Q: The target is a Mycobacteriales protein of the polyketide cyclase / dehydrase and lipid transport family.

Target sequence: MTQTVTVSRHVRCPLEESSNFVTDPHQLIPQVSTFSRCRFVKSRADGELWDVYMDGGTIQLGGRVLIAPPRGSLLKWRSVQGTRHSFTALVEPDGDGSRLTLSLTFSTKGLGLARLSEWIGRGLVNRNLEAAAEEIRHHLEFER

Starting minibinder: DEEEEELSFEVKKDEDGDYFIRIYKGSKFSFKKDDIEFYAPNKKALLELYNIIKESTDNKKTLKNLDKAFGKVLN

Computed backbone of the complex, before any changes:
């Protein structure tokens, strides 16, 4: 079973400026307070290795990820160690501004732990992505 | 009660002081794609995960496995 959590925000910032910020992990990751213990590890031919954790106050989902080179307005990573997941940050045109969409996909096996699975999706991942999206929006609208 | 196979747990502390947690069914050498893995940065976080898992099941064998694996690290 695969779960995807998606959040979206209109951002009063032109597409190009939003995209340049969001697709550069060296700018994006330090601005998101719920991405804890973040560290650039090294470059590879297929992207950059980073340590990234999504902090839920107590339990962290994350580990080492491979962040692919940006494609257009898309930042994407996949786990290489730690909790199996993938993440995307996408910026699209929206009126005279832009629309930020954050998605995290993780797989919960049919382990019969419904409360744990629900807690991960709604109690940790959704809350983390909502906070991240709001911080990114605030940064692009008021701090750029 | 269902004929559900009990869950097993691997819990260990790594060199950096982080706690690794793996939840699986069957043999610990069965590398099924759908196992779930976590990291916790400290014992407080590990205890919270323990409590959430404990509240998620009433399978007595799973609870015994949970206590055994987490107890090795929490004590």
């Amino acid at each position: 079973m695969t779960q995807t959590v998606t959040v979206s925000r209109h951002v009063r910032c032109p597409l190009e400026e939003s995209s340049n910020f969001v697709t550069d992990p060296h700018q994006l990751i330090p601005q998101v307070s719920t991405f804890s213990r973040c560290r650039f590890v090294k470059s590879r031919a297929d992207g950059e290795l980073w340590d990234v954790y999504m902090d839920g106050g107590t339990i962290q989902l994350g580990g080492r990820v491979l962040i692919a080179p940006p494609r257009g307005s898309l930042l994407k990573w996949r786990s290489v160690q730690g909790t199996r997941h993938s993440f995307t940050a996408l910026v699209e045109p929206d009126g005279d501004g832009s629309r930020l969409t954050l998605s995290l996909t993780f797989s919960t096996k049919g382990l019969g732990l419904a409360r744990l699975s629900e807690w991960i999706g709604r109690g940790l991942v959704n809350r983390n992505l909502e906070a991240a999206a709001e911080e990114i929006r605030h940064h692009l609208e008021f701090e750029r | 009660d269902e004929e559900e196979e009990e869950l097993s747990f691997e819990v260990k502390k790594d060199e950096d002081g982080d706690y690794f947690i793996r939840i699986y069914k069957g043999s610990k050498f069965s590398f099924k794609k759908d196992d779930i893995e976590f990291y916790a940065p400290n014992k407080k976080a590990l205890l919270e995960l323990y409590n959430i898992i404990k509240e998620s099941t009433d399978n007595k064998k799973t609870l015994k496995n949970l206590d055994k694996a987490f107890g090795k690290v929490l004590n």

A: Every structure and binding effect here is a computed prediction, not a measurement.

Q: Would the binder with p.Ile36Leu and p.Ile52Leu bind more weakly than the starting sequence, or more strongly?

A: Probably neither; they are predicted to be roughly equal. Each leucine keeps its isoleucine's partners: target Thr108 and Leu111 for strand position 36, and target Leu116 and Trp119 for helix position 52. The start remains the parent sequence.

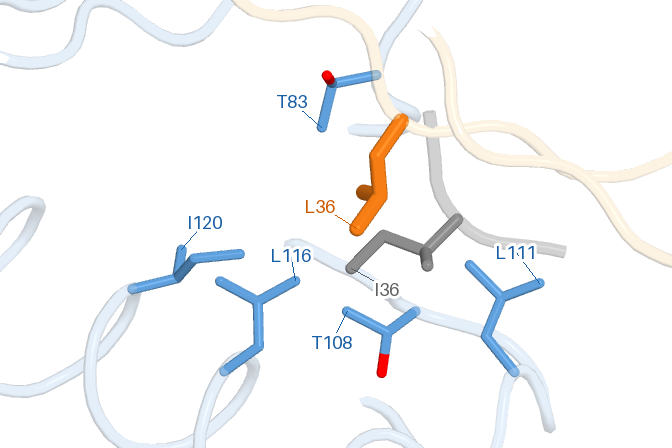
Substitution p.Ile36Leu, with the old side chain gray, the new one orange, and target residues including Thr108 and Leu111 blue. Throughout, dashed lines are the polar contacts of just the one model drawn; the text follows the consensus of the predictions, so the two can differ.

Q: Does the candidate with p.Glu37Phe and p.Pro41Lys outperform the parent sequence?

A: No, they are predicted to bind alike. In the third strand, Phe37 adds backbone pairing with target Gly62 and rests against Gln81 and Gly82. Lys41, in the following loop, hydrogen-bonds to the backbone of target Thr58, which proline only grazes. Despite these additions, neither is kept.

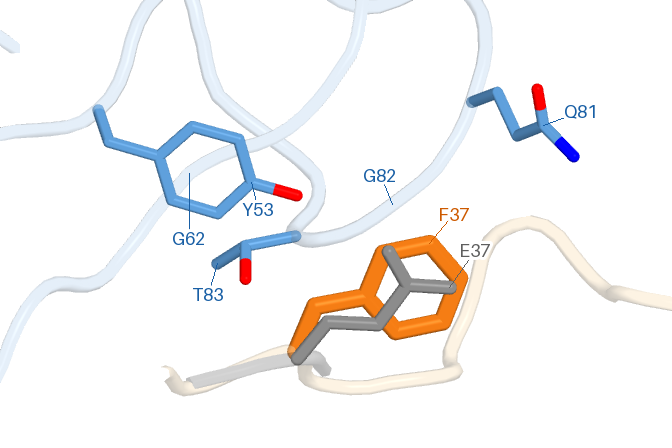
Substitution p.Glu37Phe beside target Gly62, Gln81 and Gly82.

Q: How is binding affected by p.Ile36Gln and p.Ala45Ser?

A: Hardly at all, in the prediction, so the parent sequence stays. Gln36 leaves target Thr108 but keeps Leu111 and hydrogen-bonds to Thr83 and the Ser107 backbone, perhaps compensating for its polarity. Ser45, in the first helix, adds a hydrogen bond to target Thr58.

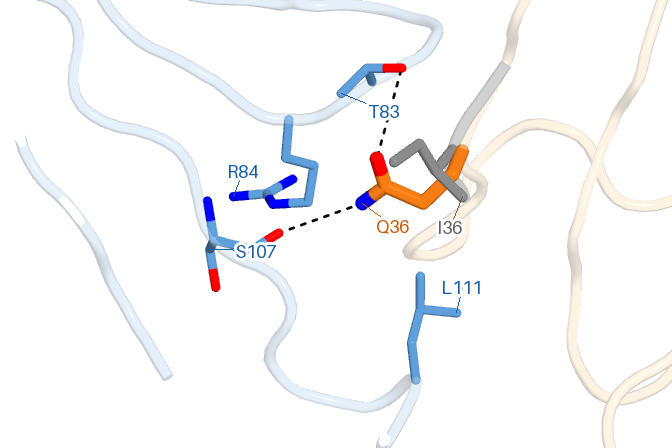
Substitution p.Ile36Gln beside target Thr83, Ser107 and Leu111.

Q: Is p.Phe20Trp likely to gain or lose affinity?

A: Likely neither; predicted affinity holds. Neither ring makes lasting contact with the target from this second-strand position, and phenylalanine stays.

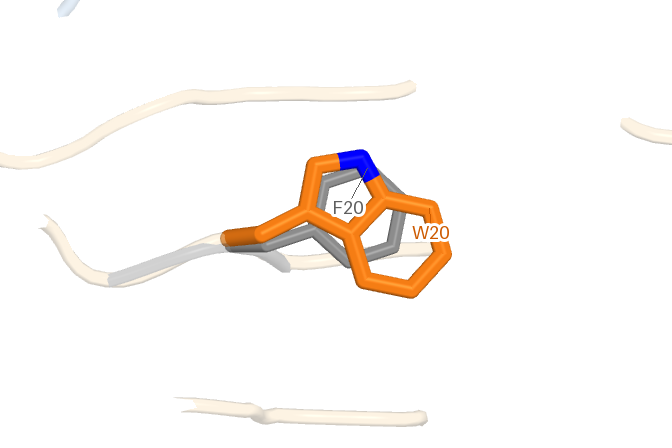
Substitution p.Phe20Trp, with no target residue near enough to draw.

Q: Would p.Glu37Gln with p.Pro41Leu bind more weakly or more strongly?

A: More strongly, by prediction, and both enter the parent sequence. Gln37 keeps its backbone bond to target Thr83 and adds hydrogen bonds to Tyr53 and Gly62. Leu41 pairs with the backbone of target Thr58 and touches Gln60. Binder Asp34 and Asp35 also engage target Arg84 and Gln81, respectively. Backbone pairing may help, but the Phe37/Lys41 candidate has it too, without benefit.

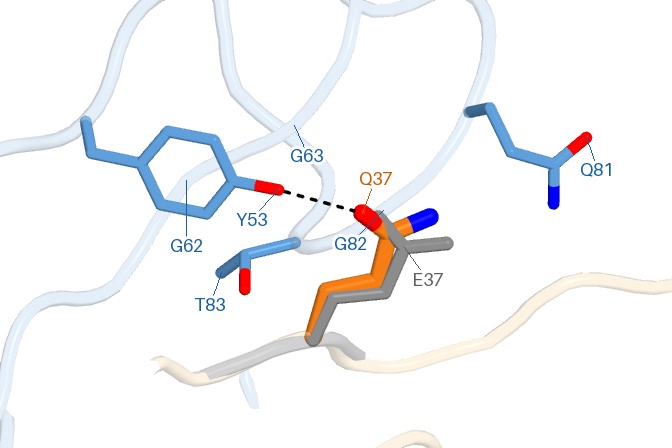
Substitution p.Glu37Gln beside target Tyr53, Gly62 and Thr83.

Q: Does p.Asp35Ser with p.Phe38Arg outperform the parent sequence?

A: No, its predicted binding is far worse, and it is dropped. The binder cannot be placed reliably, so its new contacts are unknown. Phe38 normally sits against target Ile59, Leu61 and Leu116, a greasy patch that probably disfavors a charge. Replacing Asp35, which hydrogen-bonds to target Gln81 and Gly82, may contribute.

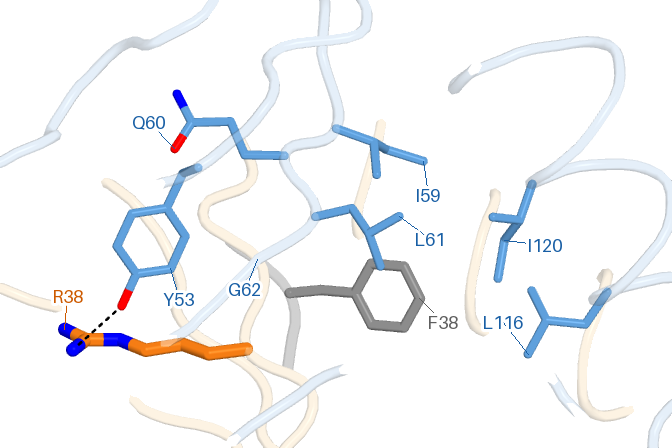
Substitution p.Phe38Arg beside target Ile59, Leu61 and Leu116.

Q: How is binding affected by p.Gln37Glu and p.Ala45Asp?

A: Negatively, in the prediction, so neither is kept. Glu37 retains glutamine's contacts and Asp45 still touches target Thr58, but binder Leu41 loses its bond to that threonine, and binder Asp35 leaves target Gln81. Either added negative charge could be responsible.

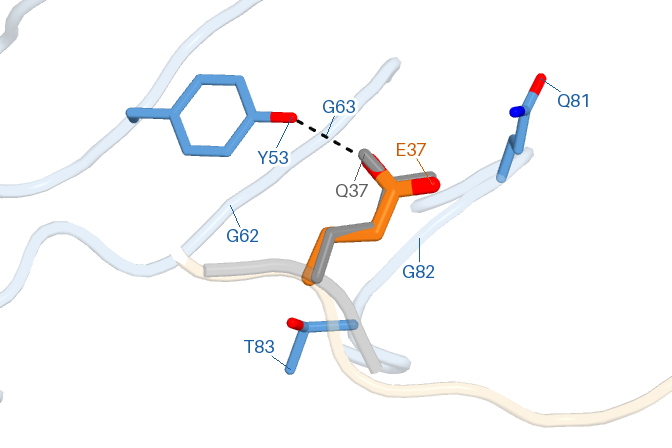
Substitution p.Gln37Glu beside target Tyr53, Gly62 and Gln81.

Q: Assess whether p.Asp18Gln with p.Ile36His is likely to gain or lose affinity.

A: It is expected to lose a great deal, and is dropped. Gln18 reduces a salt bridge with target Arg37 to a hydrogen bond, and binder Asp14 loses its bridge to the same arginine. His36 puts a polar ring against target Leu111 in place of a hydrophobic chain. The effects cannot be separated here.

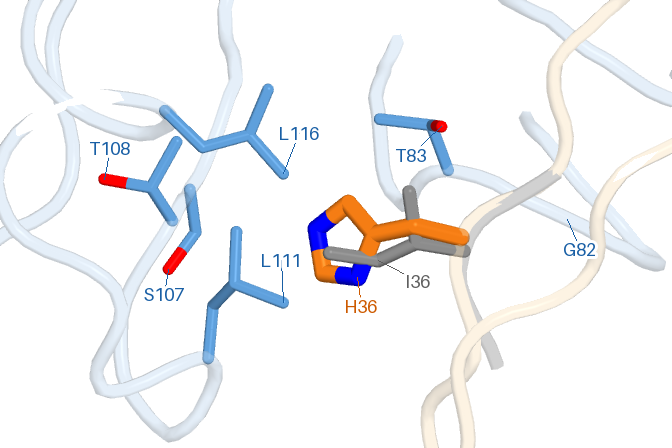
Substitution p.Ile36His beside target Thr108, Leu111 and Leu116.

Q: Would p.Leu41Phe with p.Glu48Leu weaken binding or strengthen it?

A: Weaken it, the prediction suggests, so the parent sequence stands. Phe41 keeps leucine's contacts and adds target Gly57, while helix position 48 loses its faint touch on target Ile59. Binder Asp14 and Asp34 lose their salt bridges, which may outweigh the extra packing.

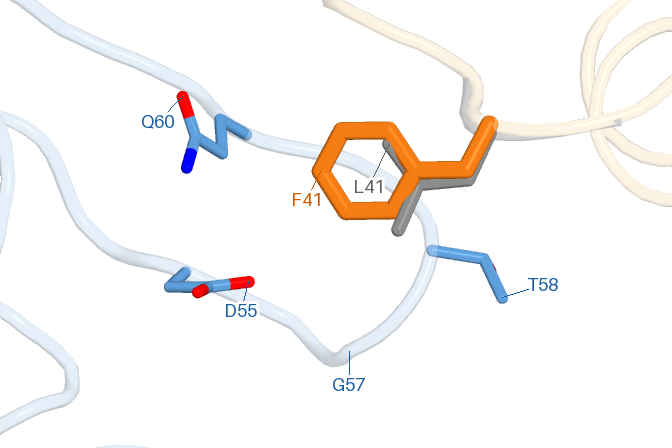
Substitution p.Leu41Phe beside target Gly57, Thr58 and Gln60.

Q: Does the candidate with p.Lys25Pro and p.Asp35Thr outperform the parent sequence?

A: Yes, it is predicted to bind better, and both carry forward. Pro25 touches target Leu111, as lysine does. Loop residue Thr35 gives up target Gln81 but pairs with the Arg84 backbone. Binder Asp34 now bonds to target Gly110, and binder Ile36 reaches target Thr108 and Ile120. The loop may sit better, though neither substitution can be credited alone.

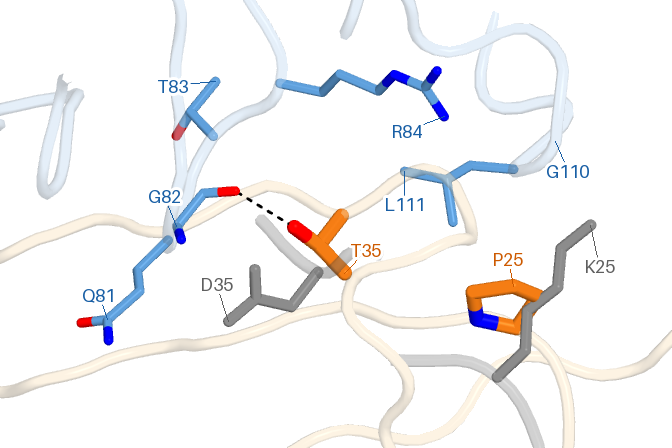
Substitutions p.Asp35Thr and p.Lys25Pro beside target Gly82, Arg84 and Leu111.

Q: How is binding affected by p.Ala45Ile?

A: Very negatively, by prediction, so alanine stays. Isoleucine touches the same target residues, Thr58 and Ile59, but binder Asp34 and Ser56 lose hydrogen bonds to the target backbone. A bulky, branched side chain may wedge the helix away.

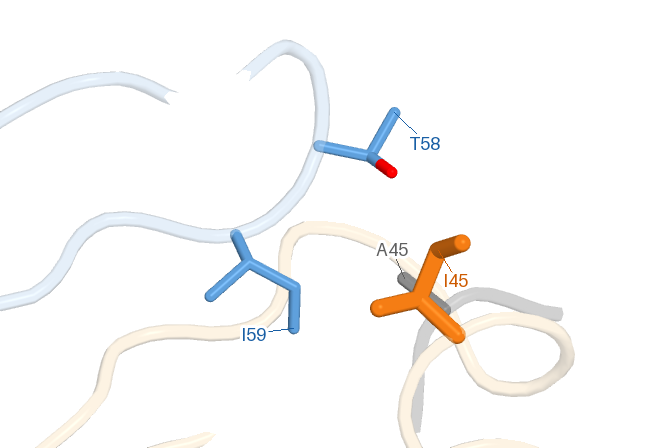
Substitution p.Ala45Ile beside target Thr58 and Ile59.

Q: Is p.Thr57Trp likely to gain or lose affinity?

A: A large loss is predicted, and threonine stays. It only brushes target Leu113 from its loop, whereas tryptophan lies against Gly112 and Leu113. Meanwhile, binder Ile36 and Phe38 lose target Ile120, suggesting that accommodating the ring disturbs the central packing.

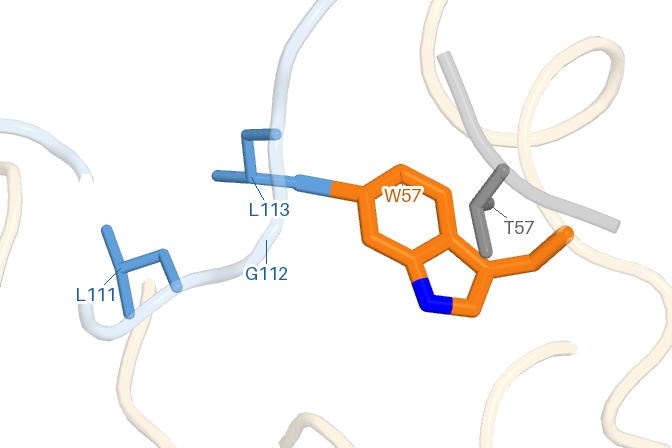
Substitution p.Thr57Trp beside target Leu111, Gly112 and Leu113.

Q: Would the p.Ser56Phe candidate bind more weakly or more strongly?

A: Much more weakly, as modelled, so it is dropped. Ser56 tucks against target Leu113 and hydrogen-bonds to the Leu116 backbone. Phenylalanine touches target Arg115 and Leu116 but has no hydroxyl for that bond. Its bulk probably shifts the helix, as binder Ile52 loses target Leu116 and binder Glu55 loses its salt bridge to target Arg115.

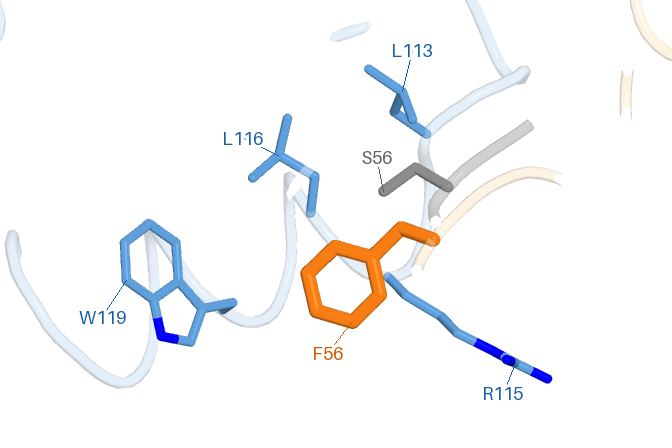
Substitution p.Ser56Phe beside target Leu113, Arg115 and Leu116.

Q: Does p.Ile36Leu alone outperform the parent sequence?

A: Yes, predicted binding improves, and it is kept. Leu36 retains target Thr108, Leu111 and Ile120 and adds Leu116, so branching farther from the backbone seems to fit this patch. Its earlier neutral showing may reflect the accompanying p.Ile52Leu or the different parent sequence.

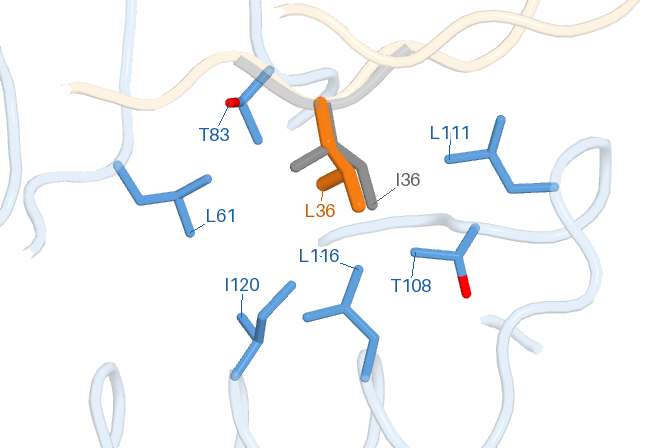
Substitution p.Ile36Leu beside target Thr108, Leu111, Leu116 and Ile120.

Q: How is binding affected by p.Leu41Gln and p.Ile52Met?

A: Negatively, in the prediction, so neither is kept. Gln41 still bonds to target Thr58, and Met52 still meets target Leu116 and Trp119. The contacts do not explain the decline.

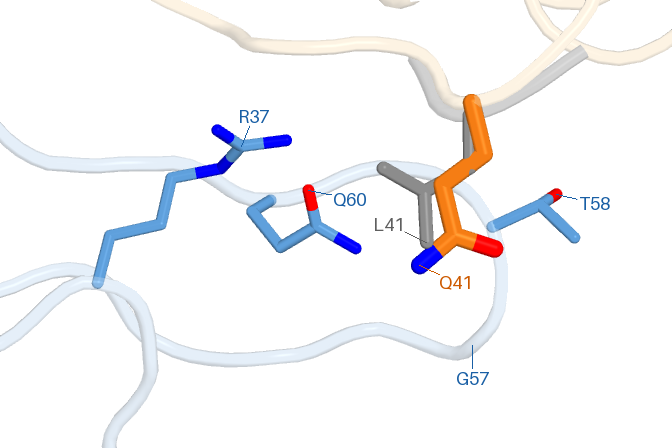
Substitution p.Leu41Gln beside target Thr58 and Gln60.

Q: Assess whether p.Leu36Met with p.Ile52Phe is likely to gain or lose affinity.

A: It is expected to lose heavily, and is dropped. Met36 loses target Thr108 and Leu116, while Phe52 keeps isoleucine's partners. Binder Asp34 and Thr35 lose bonds to the target backbone, so either new shape may unseat that loop.

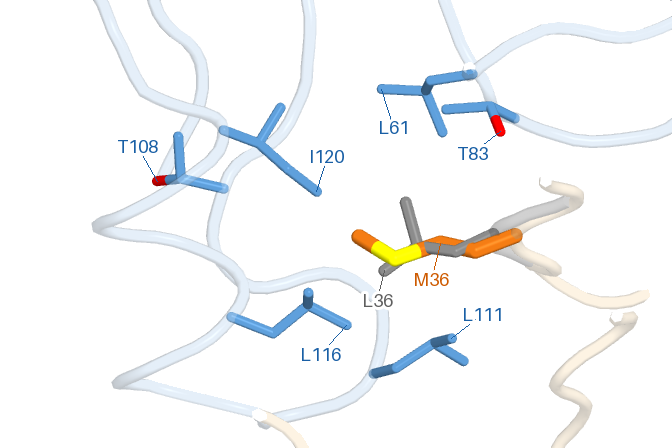
Substitution p.Leu36Met beside target Thr108, Leu111 and Ile120.

Q: Would p.Leu36His weaken binding or strengthen it?

A: Weaken it greatly, by prediction, so leucine stays. Histidine keeps target Leu111 and Leu116 but loses Thr108 and Ile120, and the same binder loop bonds disappear. Since glutamine is tolerated in an earlier candidate, the ring's rigid shape may matter more than polarity alone.

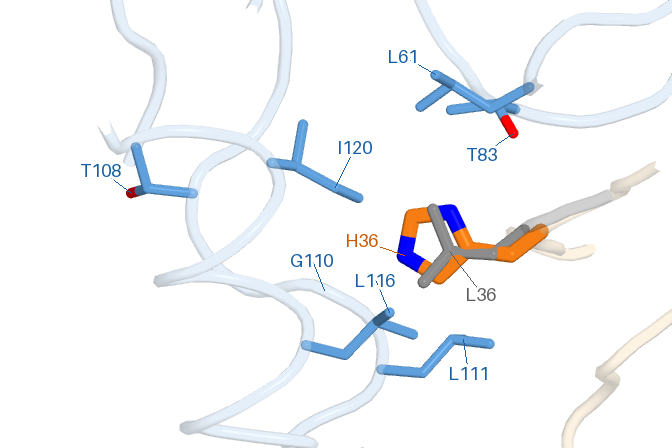
Substitution p.Leu36His beside target Thr108, Leu111, Leu116 and Ile120.

Q: Does p.Leu41Lys outperform the parent sequence?

A: No, they are predicted to bind alike, and leucine stays. Both touch target Thr58 and pair with its backbone, a bond that needs no particular side chain.

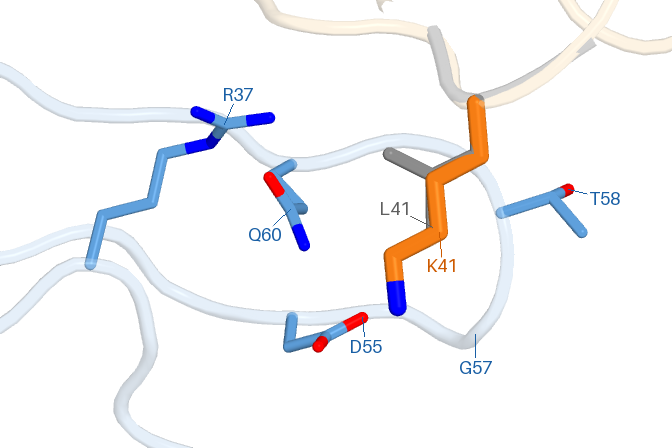
Substitution p.Leu41Lys beside target Gly57, Thr58 and Gln60.

Q: Which candidate is best overall?

A: The one carrying p.Lys25Pro, p.Asp35Thr, p.Ile36Leu, p.Glu37Gln and p.Pro41Leu. It is predicted to bind far better than the start, with a confidently modelled interface.

Final sequence: DEEEEELSFEVKKDEDGDYFIRIYPGSKFSFKKDTLQFYALNKKALLELYNIIKESTDNKKTLKNLDKAFGKVLN

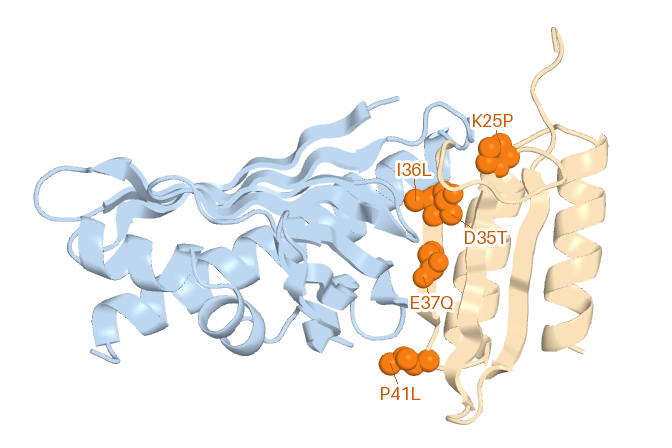
The final complex, with the target pale blue, the binder pale orange and the substituted side chains as orange spheres.

Q: What does this target want from a binder?

A: The predictions favor backbone pairing beside a hydrophobic core. Binder Thr35, Gln37, Tyr39 and Leu41 pair with target Arg84, Gly62, Gln60 and Thr58, respectively, and lysine serves equally at 41. Hydrophobic binder Leu36, Phe38 and Ile52 cover target Ile59, Leu61, Leu111, Leu116, Trp119 and Ile120, while binder Leu7 and Ile23 meet target Leu113. Around them, acidic binder Asp18, Asp34 and Glu55 bridge to target Arg37, Arg84 and Arg115.

They also favor small residues at binder positions 45, 56 and 57, and disfavor histidine at 36. Arginine at 38, loss of the acid at 18, and methionine or phenylalanine at 52 look risky, though each appears only alongside another substitution. Extra local packing tends not to pay when it costs established contacts elsewhere.